User: The target is the sensory box protein from Carboxydothermus.

Target sequence: MNLTTIRRYALDILDNINDGVFVTNKKRKIIYWNKAAVEITGKTRKEVLNKSCYEVMNFPQNDQGKCLCENNCPLLSTIKEGKAIKRYRTIFTKGEEKITLEVSTSPIINPLGQVLGGVAVFREIKD

Starting binder: DEEEEEDDEDNEEFLAFLENSPDSRHAFVQLIKALMRLFGSPPSRRVIKRVIRRAMADLEDEDDEEGRELFRELEAIFAAIERLLR

Backbone model:
Amino acid sequence: MNLTTIRRYALDILDNINDGVFVTNKKRKIIYWNKAAVEITGKTRKEVLNKSCYEVMNFPQNDQGKCLCENNCPLLSTIKEGKAIKRYRTIFTKGEEKITLEVSTSPIINPLGQVLGGVAVFREIKD
Amino acid sequence: DEEEEEDDEDNEEFLAFLENSPDSRHAFVQLIKALMRLFGSPPSRRVIKRVIRRAMADLEDEDDEEGRELFRELEAIFAAIERLLR
């Protein structure tokens, strides 16, 4: 399985699943934003690439841009502690509408156990 | 087409992220593991299952210890998806 095939498989998954997906580097900057994420949020890839995920997704932060909750900041915990966070709910403003998103995050870890970044999957909760 | 090339530019940092591993197969499997911890919707699980099946076939044709270990990891993920889709 060569690099060209790996790239094709990764994009085949991420662009064809119907949940919103984004990937970040270790600095929580968005490096990938799938087509479902565009549809759900109304934000284009160009609007979000290389921006901090907590600014785009409006995760809780203190006055310095730090998470206030030890275990409730999904991507901060995921990247710093290597831990998956499931079913974190947040309010997202889509134009004039407010929608509830359910967000789950998981680390991307190299063979040495080092966290390289994080992946987030999210969906709209309509109830 | 130029549209296809433009999409590759938008994904360039993500593709470089996958390529920056000593073994790109390992980076791919770790991405799959990360996604599966999140247990996406049934349609998303079906897409992941389809691609995992292809990747497992490719890894089975490779004869190295790292490839065999990655195959076992994907096999476990595939079994977990099948249970969730029942």
């Amino acid at each position: 399985m060569n690099l060209t095939t790996i790239r094709r498989y990764a994009l085949d998954i991420l662009d064809n699943i119907n949940d919103g997906v984004f990937v970040t580097n270790k600095k929580r900057k968005i490096i990938y934003w799938n087509k479902a994420a565009v549809e759900i949020t109304g934000k284009t890839r160009k609007e979000v690439l290389n921006k901090s995920c907590y600014e785009v997704m409006n995760f809780p932060q203190n006055d310095q841009g730090k998470c206030l909750c030890e275990n409730n900041c999904p991507l901060l915990s995921t990247i710093k502690e290597g831990k998956a966070i499931k079913r974190y709910r947040t309010i997202f403003t889509k134009g004039e509408e407010k929608i509830t998103l359910e967000v789950s995050t998981s680390p991307i870890i190299n063979p040495l156990g080092q966290v390289l970044g994080g992946v987030a999957v999210f969906r709209e909760i309509k109830d | 087409d130029e549209e296809e090339e433009e999409d590759d530019e938008d994904n360039e940092e993500f593709l470089a992220f996958l390529e920056n591993s000593p073994d790109s197969r390992h980076a791919f499997v770790q991405l799959i593991k990360a996604l599966m911890r999140l247990f996406g919707s049934p349609p998303s699980r079906r897409v992941i299952k389809r691609v995992i099946r292809r990747a497992m076939a490719d890894l089975e044709d490779e004869d190295d210890e790292e490839g065999r270990e990655l195959f076992r990891e994907l096999e476990a993920i595939f079994a977990a998806i099948e249970r969730l889709l029942r």

Model: Every structure here, and every verdict on whether a change strengthens, weakens or preserves binding, is computed rather than measured.

User: Binder Ala34, in helix 2, grazes target Ser106, Pro107, Ile108 and Val119. Does Ala34Gly compromise recognition?

Model: Yes, predicted recognition is severely compromised, with no reliable pose. Alanine probably fills a snug space and steadies the helix, which glycine cannot. The starting binder remains the working design.

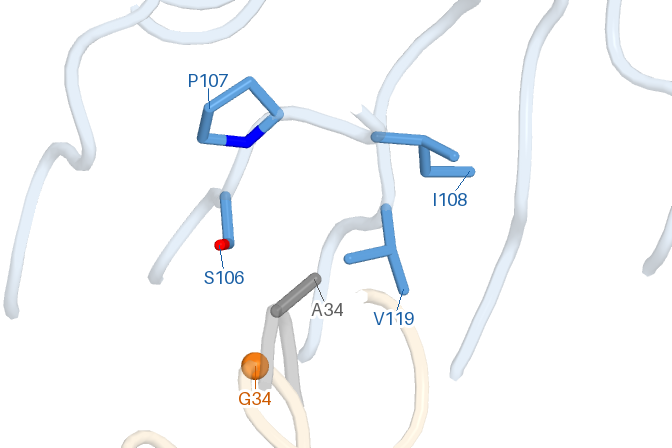
Ala34Gly beside target Ser106, Pro107, Ile108 and Val119, with the old side chain gray, the new orange and target residues blue. The close-ups each come from a single predicted structure, whose polar contacts are dashed; the text goes by what most predictions agree on, which may be fewer bonds.

User: In binder helix 3, Ser44 touches target Ile17, while Ala55 touches target Tyr9 and Asp58 hydrogen-bonds to it. Do Ser44Asn, Ala55Met and Asp58Glu together improve binding?

Model: Yes, predicted binding improves. Asn44 adds hydrogen bonds to target Asp19 and the Asn18 backbone, while Met55 and Glu58 reach target Met1. Longer reach may help, though no single change can be credited. All three enter the working design.

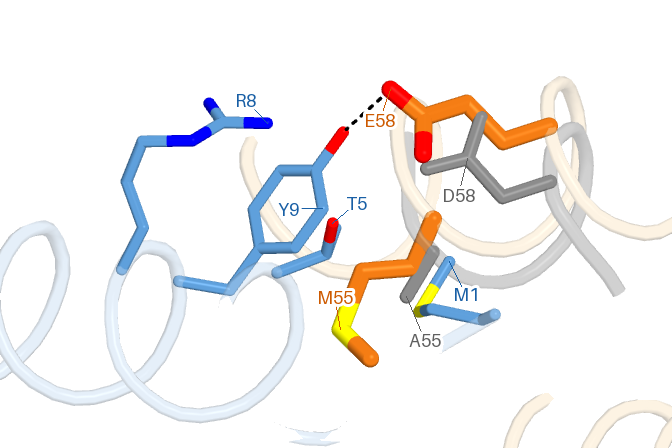
Asp58Glu and Ala55Met near target Met1 and Tyr9, with the old binder overlaid on the new pose.

User: Binder Leu31, in helix 2, rests against target Val119. Does Leu31Met help, or is it a liability?

Model: Neither; it is predicted to be neutral and isn't kept. Methionine meets target Leu14 and Ile108 instead, apparently an even trade of hydrophobic contacts.

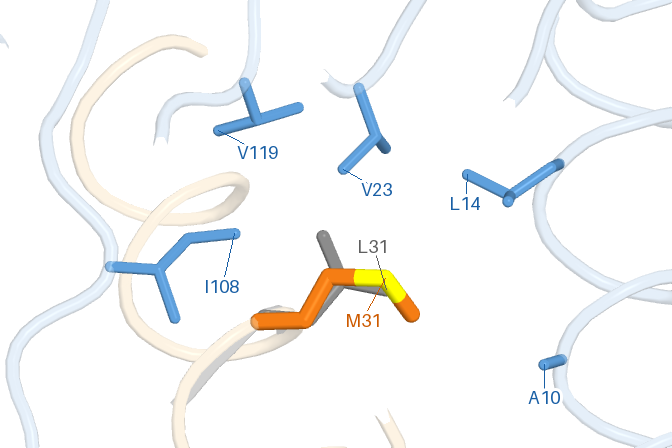
Leu31Met among target Leu14, Ile108 and Val119.

User: Binder Ala34 grazes the target strands, Leu38 covers target Ser104 to Ser106, Val119 and Val121, and Val47 touches target Asn16 and Ile17. Would Ala34Trp, Leu38Phe and Val47Ile gain or lose affinity?

Model: They are predicted to lose a great deal, leaving no credible complex. All three add bulk, so crowding is plausible. I'd leave them out.

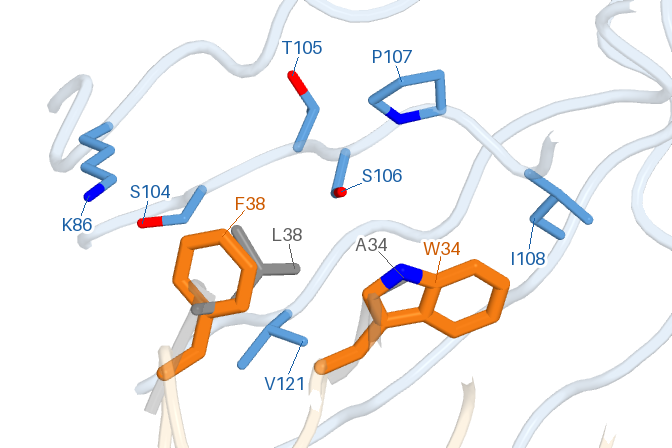
Leu38Phe and Ala34Trp near target Ser104 to Ile108 and Val121.

User: Binder Glu58 touches target Met1 and hydrogen-bonds to target Tyr9. Would Glu58Trp outcompete the working design?

Model: Plausibly not; the models look evenly matched, so Glu58 stays. Tryptophan lies against target Asn2, Thr5, Ile6 and Tyr9, perhaps compensating for the lost hydrogen bond.

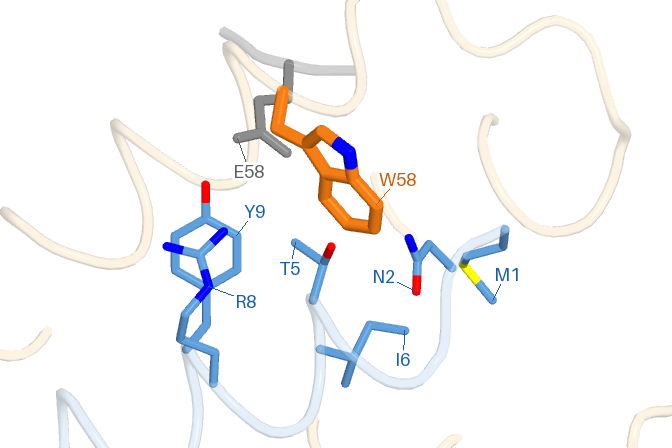
Glu58Trp near target Met1, Asn2, Thr5, Ile6 and Tyr9.

User: Binder Ala34 skims target Ser106 and Val119, Arg37 hydrogen-bonds to that serine, and loop residue Phe39 touches target Ile17 and Val121. Do Ala34Val, Arg37Lys and Phe39Trp compromise recognition?

Model: Yes, predicted recognition suffers, and the variant is dropped. Val34 packs more closely and Trp39 hydrogen-bonds to target Asp19, but Lys37 has no lasting contact and binder Asn44 loses some of its hold. Those losses may outweigh the gains.

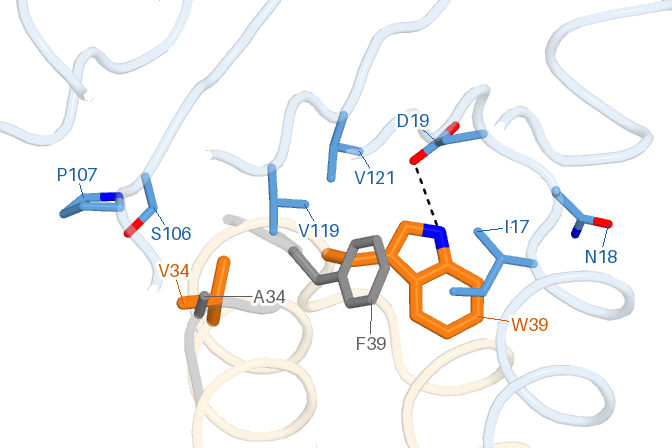
Phe39Trp and Ala34Val near target Ile17, Asp19, Ser106 and Val119.

User: Binder Asp10, in helix 1, brushes target Arg45, Lys46 and Leu49. Does Asp10Thr bind better than the working design?

Model: No, predicted binding is on a par, so Asp10 stays. Threonine settles against target Arg45 and Leu49, possibly offsetting the loss of a favorable charge.

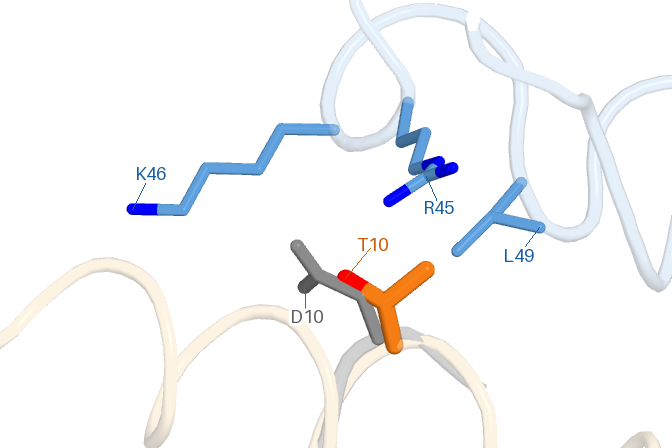
Asp10Thr beside target Arg45, Lys46 and Leu49.

User: Binder Asn11 touches target Tyr32, Ile48 grazes target Ile13, and Glu58 contacts target Met1 and Tyr9. Are Asn11Tyr, Ile48Val and Glu58Met a benefit or a liability?

Model: Neither; they are neutral in the model and aren't adopted. Tyr11 adds hydrogen bonds to target Arg45 and the Trp33 backbone, Val48 still grazes, and Met58 packs against target Thr5 and Tyr9 without hydrogen bonding. Gains and losses may cancel.

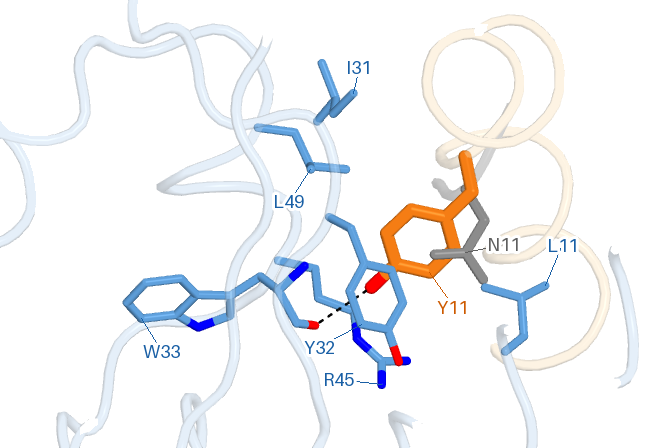
Asn11Tyr near target Tyr32, Trp33, Arg45 and Leu49.

User: Binder Asp10 brushes target Leu49, Phe28 lies against target Ile6, Tyr9, Ala10 and Ile13, and Arg54 forms a salt bridge with target Asp12. Would Asp10Phe, Phe28Asp and Arg54Ile gain or lose affinity?

Model: A large loss is expected, with no trustworthy pose, so they are discarded. Placing aspartate against a hydrophobic helix face is probably costly, as may be removing the salt bridge.

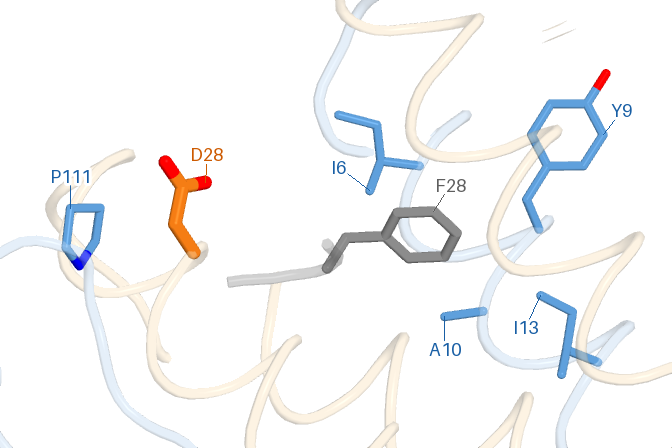
Phe28Asp near target Ile6, Tyr9, Ala10 and Ile13, with the variant overlaid on the earlier pose.

User: Binder Asp7 has no stable contact, Leu38 covers the target strands, and Glu58 bonds to target Tyr9. Would Asp7Glu, Leu38Tyr and Glu58Ser outcompete the working design?

Model: No, the variant is predicted to lose and is set aside. Tyr38 leaves target Val119 and Val121 for Ala84 and Lys86, while Glu7 and Ser58 only graze the target. Uncovering the valines may contribute.

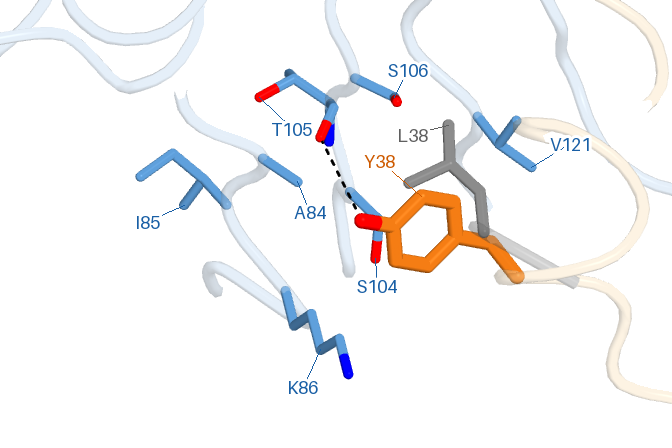
Leu38Tyr near target Ala84, Lys86, Ser104, Ser106 and Val121.

User: Binder Glu13, in helix 1, leans on target Ile31. Does Glu13Asp compromise recognition?

Model: No, predicted recognition is unaffected, and Glu13 stays. Aspartate still reaches target Ile31, so the shorter acid seems sufficient.

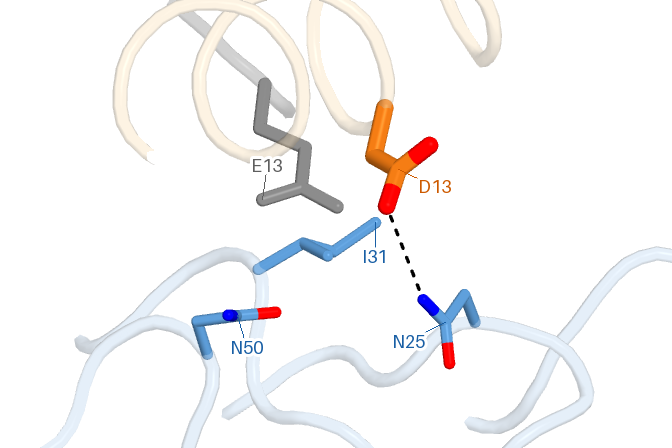
Glu13Asp near target Asn25, Ile31 and Asn50.

User: Binder Glu13 touches target Ile31, loop residue Ser24 makes no lasting contact, and Phe28 lies along target Ile6 to Ile13. Do Glu13Phe, Ser24Trp and Phe28Met improve binding?

Model: No, predicted binding declines sharply, without a dependable pose, and none is kept. Methionine may replace the flat ring poorly, though either new aromatic could also interfere.

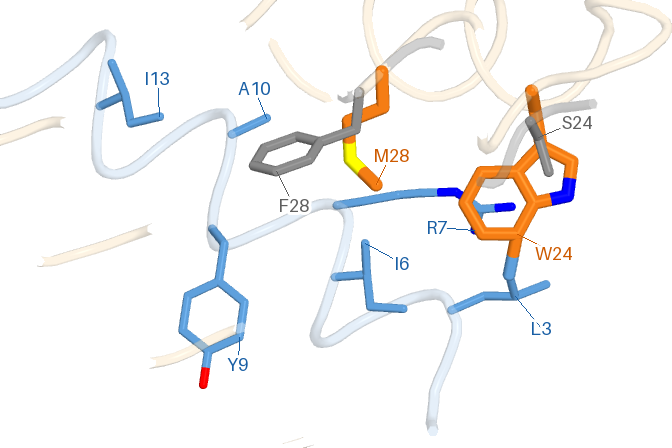
Phe28Met and Ser24Trp near target Leu3, Ile6, Tyr9, Ala10 and Ile13.

User: Binder Phe14 nestles among target Leu11, Leu14, Val23, Ile31 and Tyr32, Phe28 meets target Ile6 and Ala10, and Leu38 covers target Val119 and Val121. Do Phe14Glu, Phe28Tyr and Leu38Arg help or hurt?

Model: They are a major predicted liability, yielding no convincing complex, and are rejected. Two charges and a hydroxyl on largely nonpolar surfaces would probably shed water without finding partners.

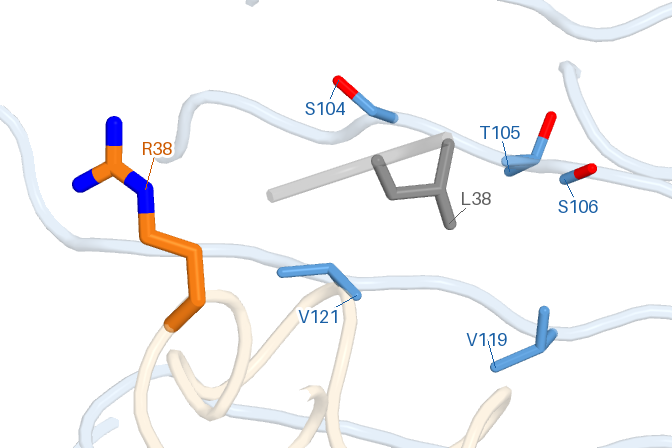
Leu38Arg near target Ser104 to Ser106, Val119 and Val121, with the variant overlaid on the earlier pose.

User: Binder Leu15, in helix 1, touches target Arg7 and Leu11. Is Leu15Phe likely to gain or lose affinity?

Model: It is predicted to gain, and joins the working design. Phenylalanine keeps both partners, and its broader face may cover the leucine and the arginine's flank better. Nearby, binder Glu13 gains a hydrogen bond to target Asn25.

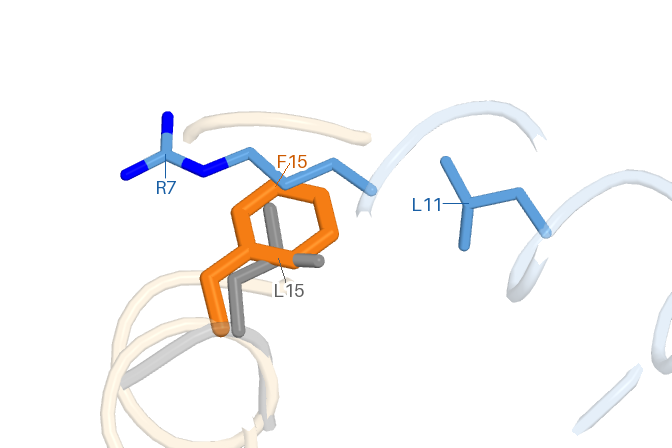
Leu15Phe beside target Arg7 and Leu11.

User: Binder Asn11 grazes target Leu11 and Tyr32, Phe28 contacts target Ile6, Tyr9 and Ala10, and Ala34 skims the strands. Would Asn11Trp, Phe28Ile and Ala34Leu outcompete the working design?

Model: No, they are predicted to lose badly, with no reliable pose, and are dropped. Leu34 may overfill its space and Ile28 may fit poorly, but their effects cannot be separated.

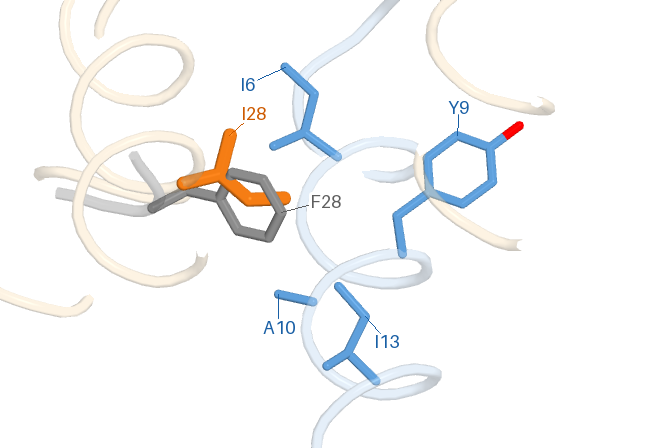
Phe28Ile near target Ile6, Tyr9, Ala10 and Ile13.

User: Binder Phe14 sits among target Ala10, Leu14, Val23, Ile31 and Tyr32, Phe17 touches target Ile31, Ile108 and Leu116, and Asp23 brushes target Asn110. Do Phe14Trp, Phe17Leu and Asp23Asn compromise recognition?

Model: Yes, severely in the model, so none is retained. Trp14 loses target Ala10, Leu17 loses target Ile108, and Asn23 has no stable contact. The two phenylalanines may fit this hydrophobic patch better than larger or smaller substitutes.

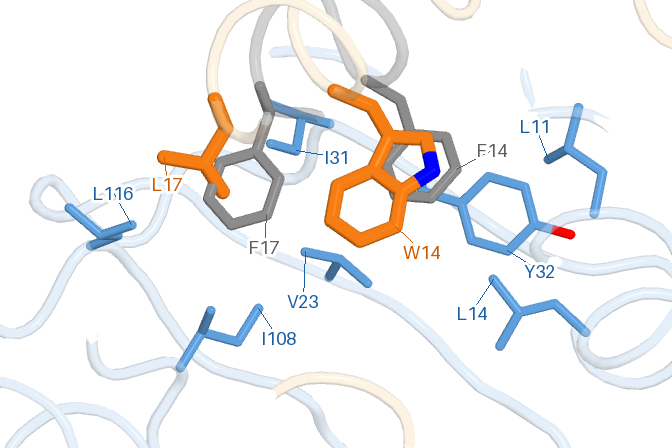
Phe14Trp and Phe17Leu near target Leu14, Val23, Ile31, Ile108 and Leu116.

User: In the binder's loops, Arg25 and Gly40 lack lasting contacts, while Phe39 touches target Ile17 and Val121. Do Arg25Lys, Phe39Leu and Gly40Thr improve binding?

Model: Yes, predicted binding improves, and all three are carried forward. Leu39 keeps the same partners, and Lys25 and Thr40 gain none, so the contacts don't explain the result.

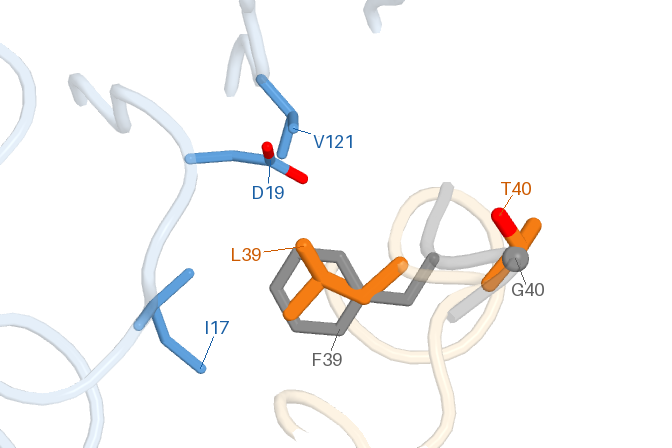
Phe39Leu and Gly40Thr near target Ile17, Asp19 and Val121.

User: Which design is best overall?

Model: That last variant, which is predicted to bind far better than the start. It carries Leu15Phe, Arg25Lys, Phe39Leu, Gly40Thr, Ser44Asn, Ala55Met and Asp58Glu.

Final sequence: DEEEEEDDEDNEEFFAFLENSPDSKHAFVQLIKALMRLLTSPPNRRVIKRVIRRMMAELEDEDDEEGRELFRELEAIFAAIERLLR

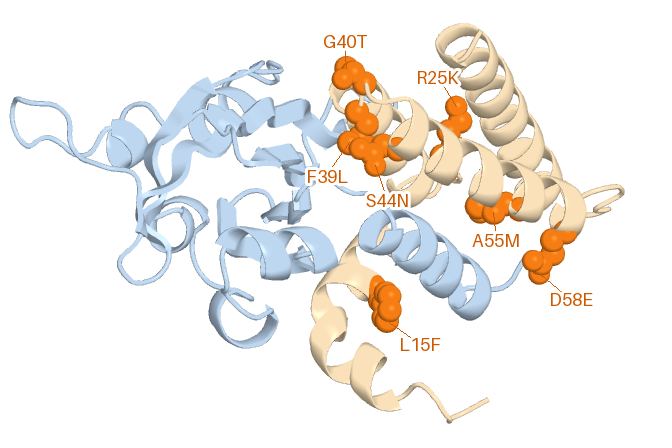
The final complex, with the target pale blue, the binder pale orange and changed side chains as orange spheres.

User: What does this target want from a binder?

Model: The predictions favor hydrophobic cover for its first helix and neighboring strands. On the binder, that means phenylalanine at 14, 15, 17 and 28, leucine at 38, a hydrophobic residue at 31, and small alanine at 34. Leu39 and Met55 extend this surface, though each arrives with other changes.

Around it, the best model places polar binder residues: Glu19 pairs with target Arg7, Arg54 with target Asp12, Arg37 with target Ser106, and Asn44 with target Asn18 and Asp19. Binder positions 10, 13 and 58 tolerate some substitution.

The predictions argue against glycine or added bulk at binder position 34, charges on the hydrophobic face, and replacing Phe14, Phe17, Phe28 or Leu38. Only the glycine is examined alone, so the other warnings rest on combined changes.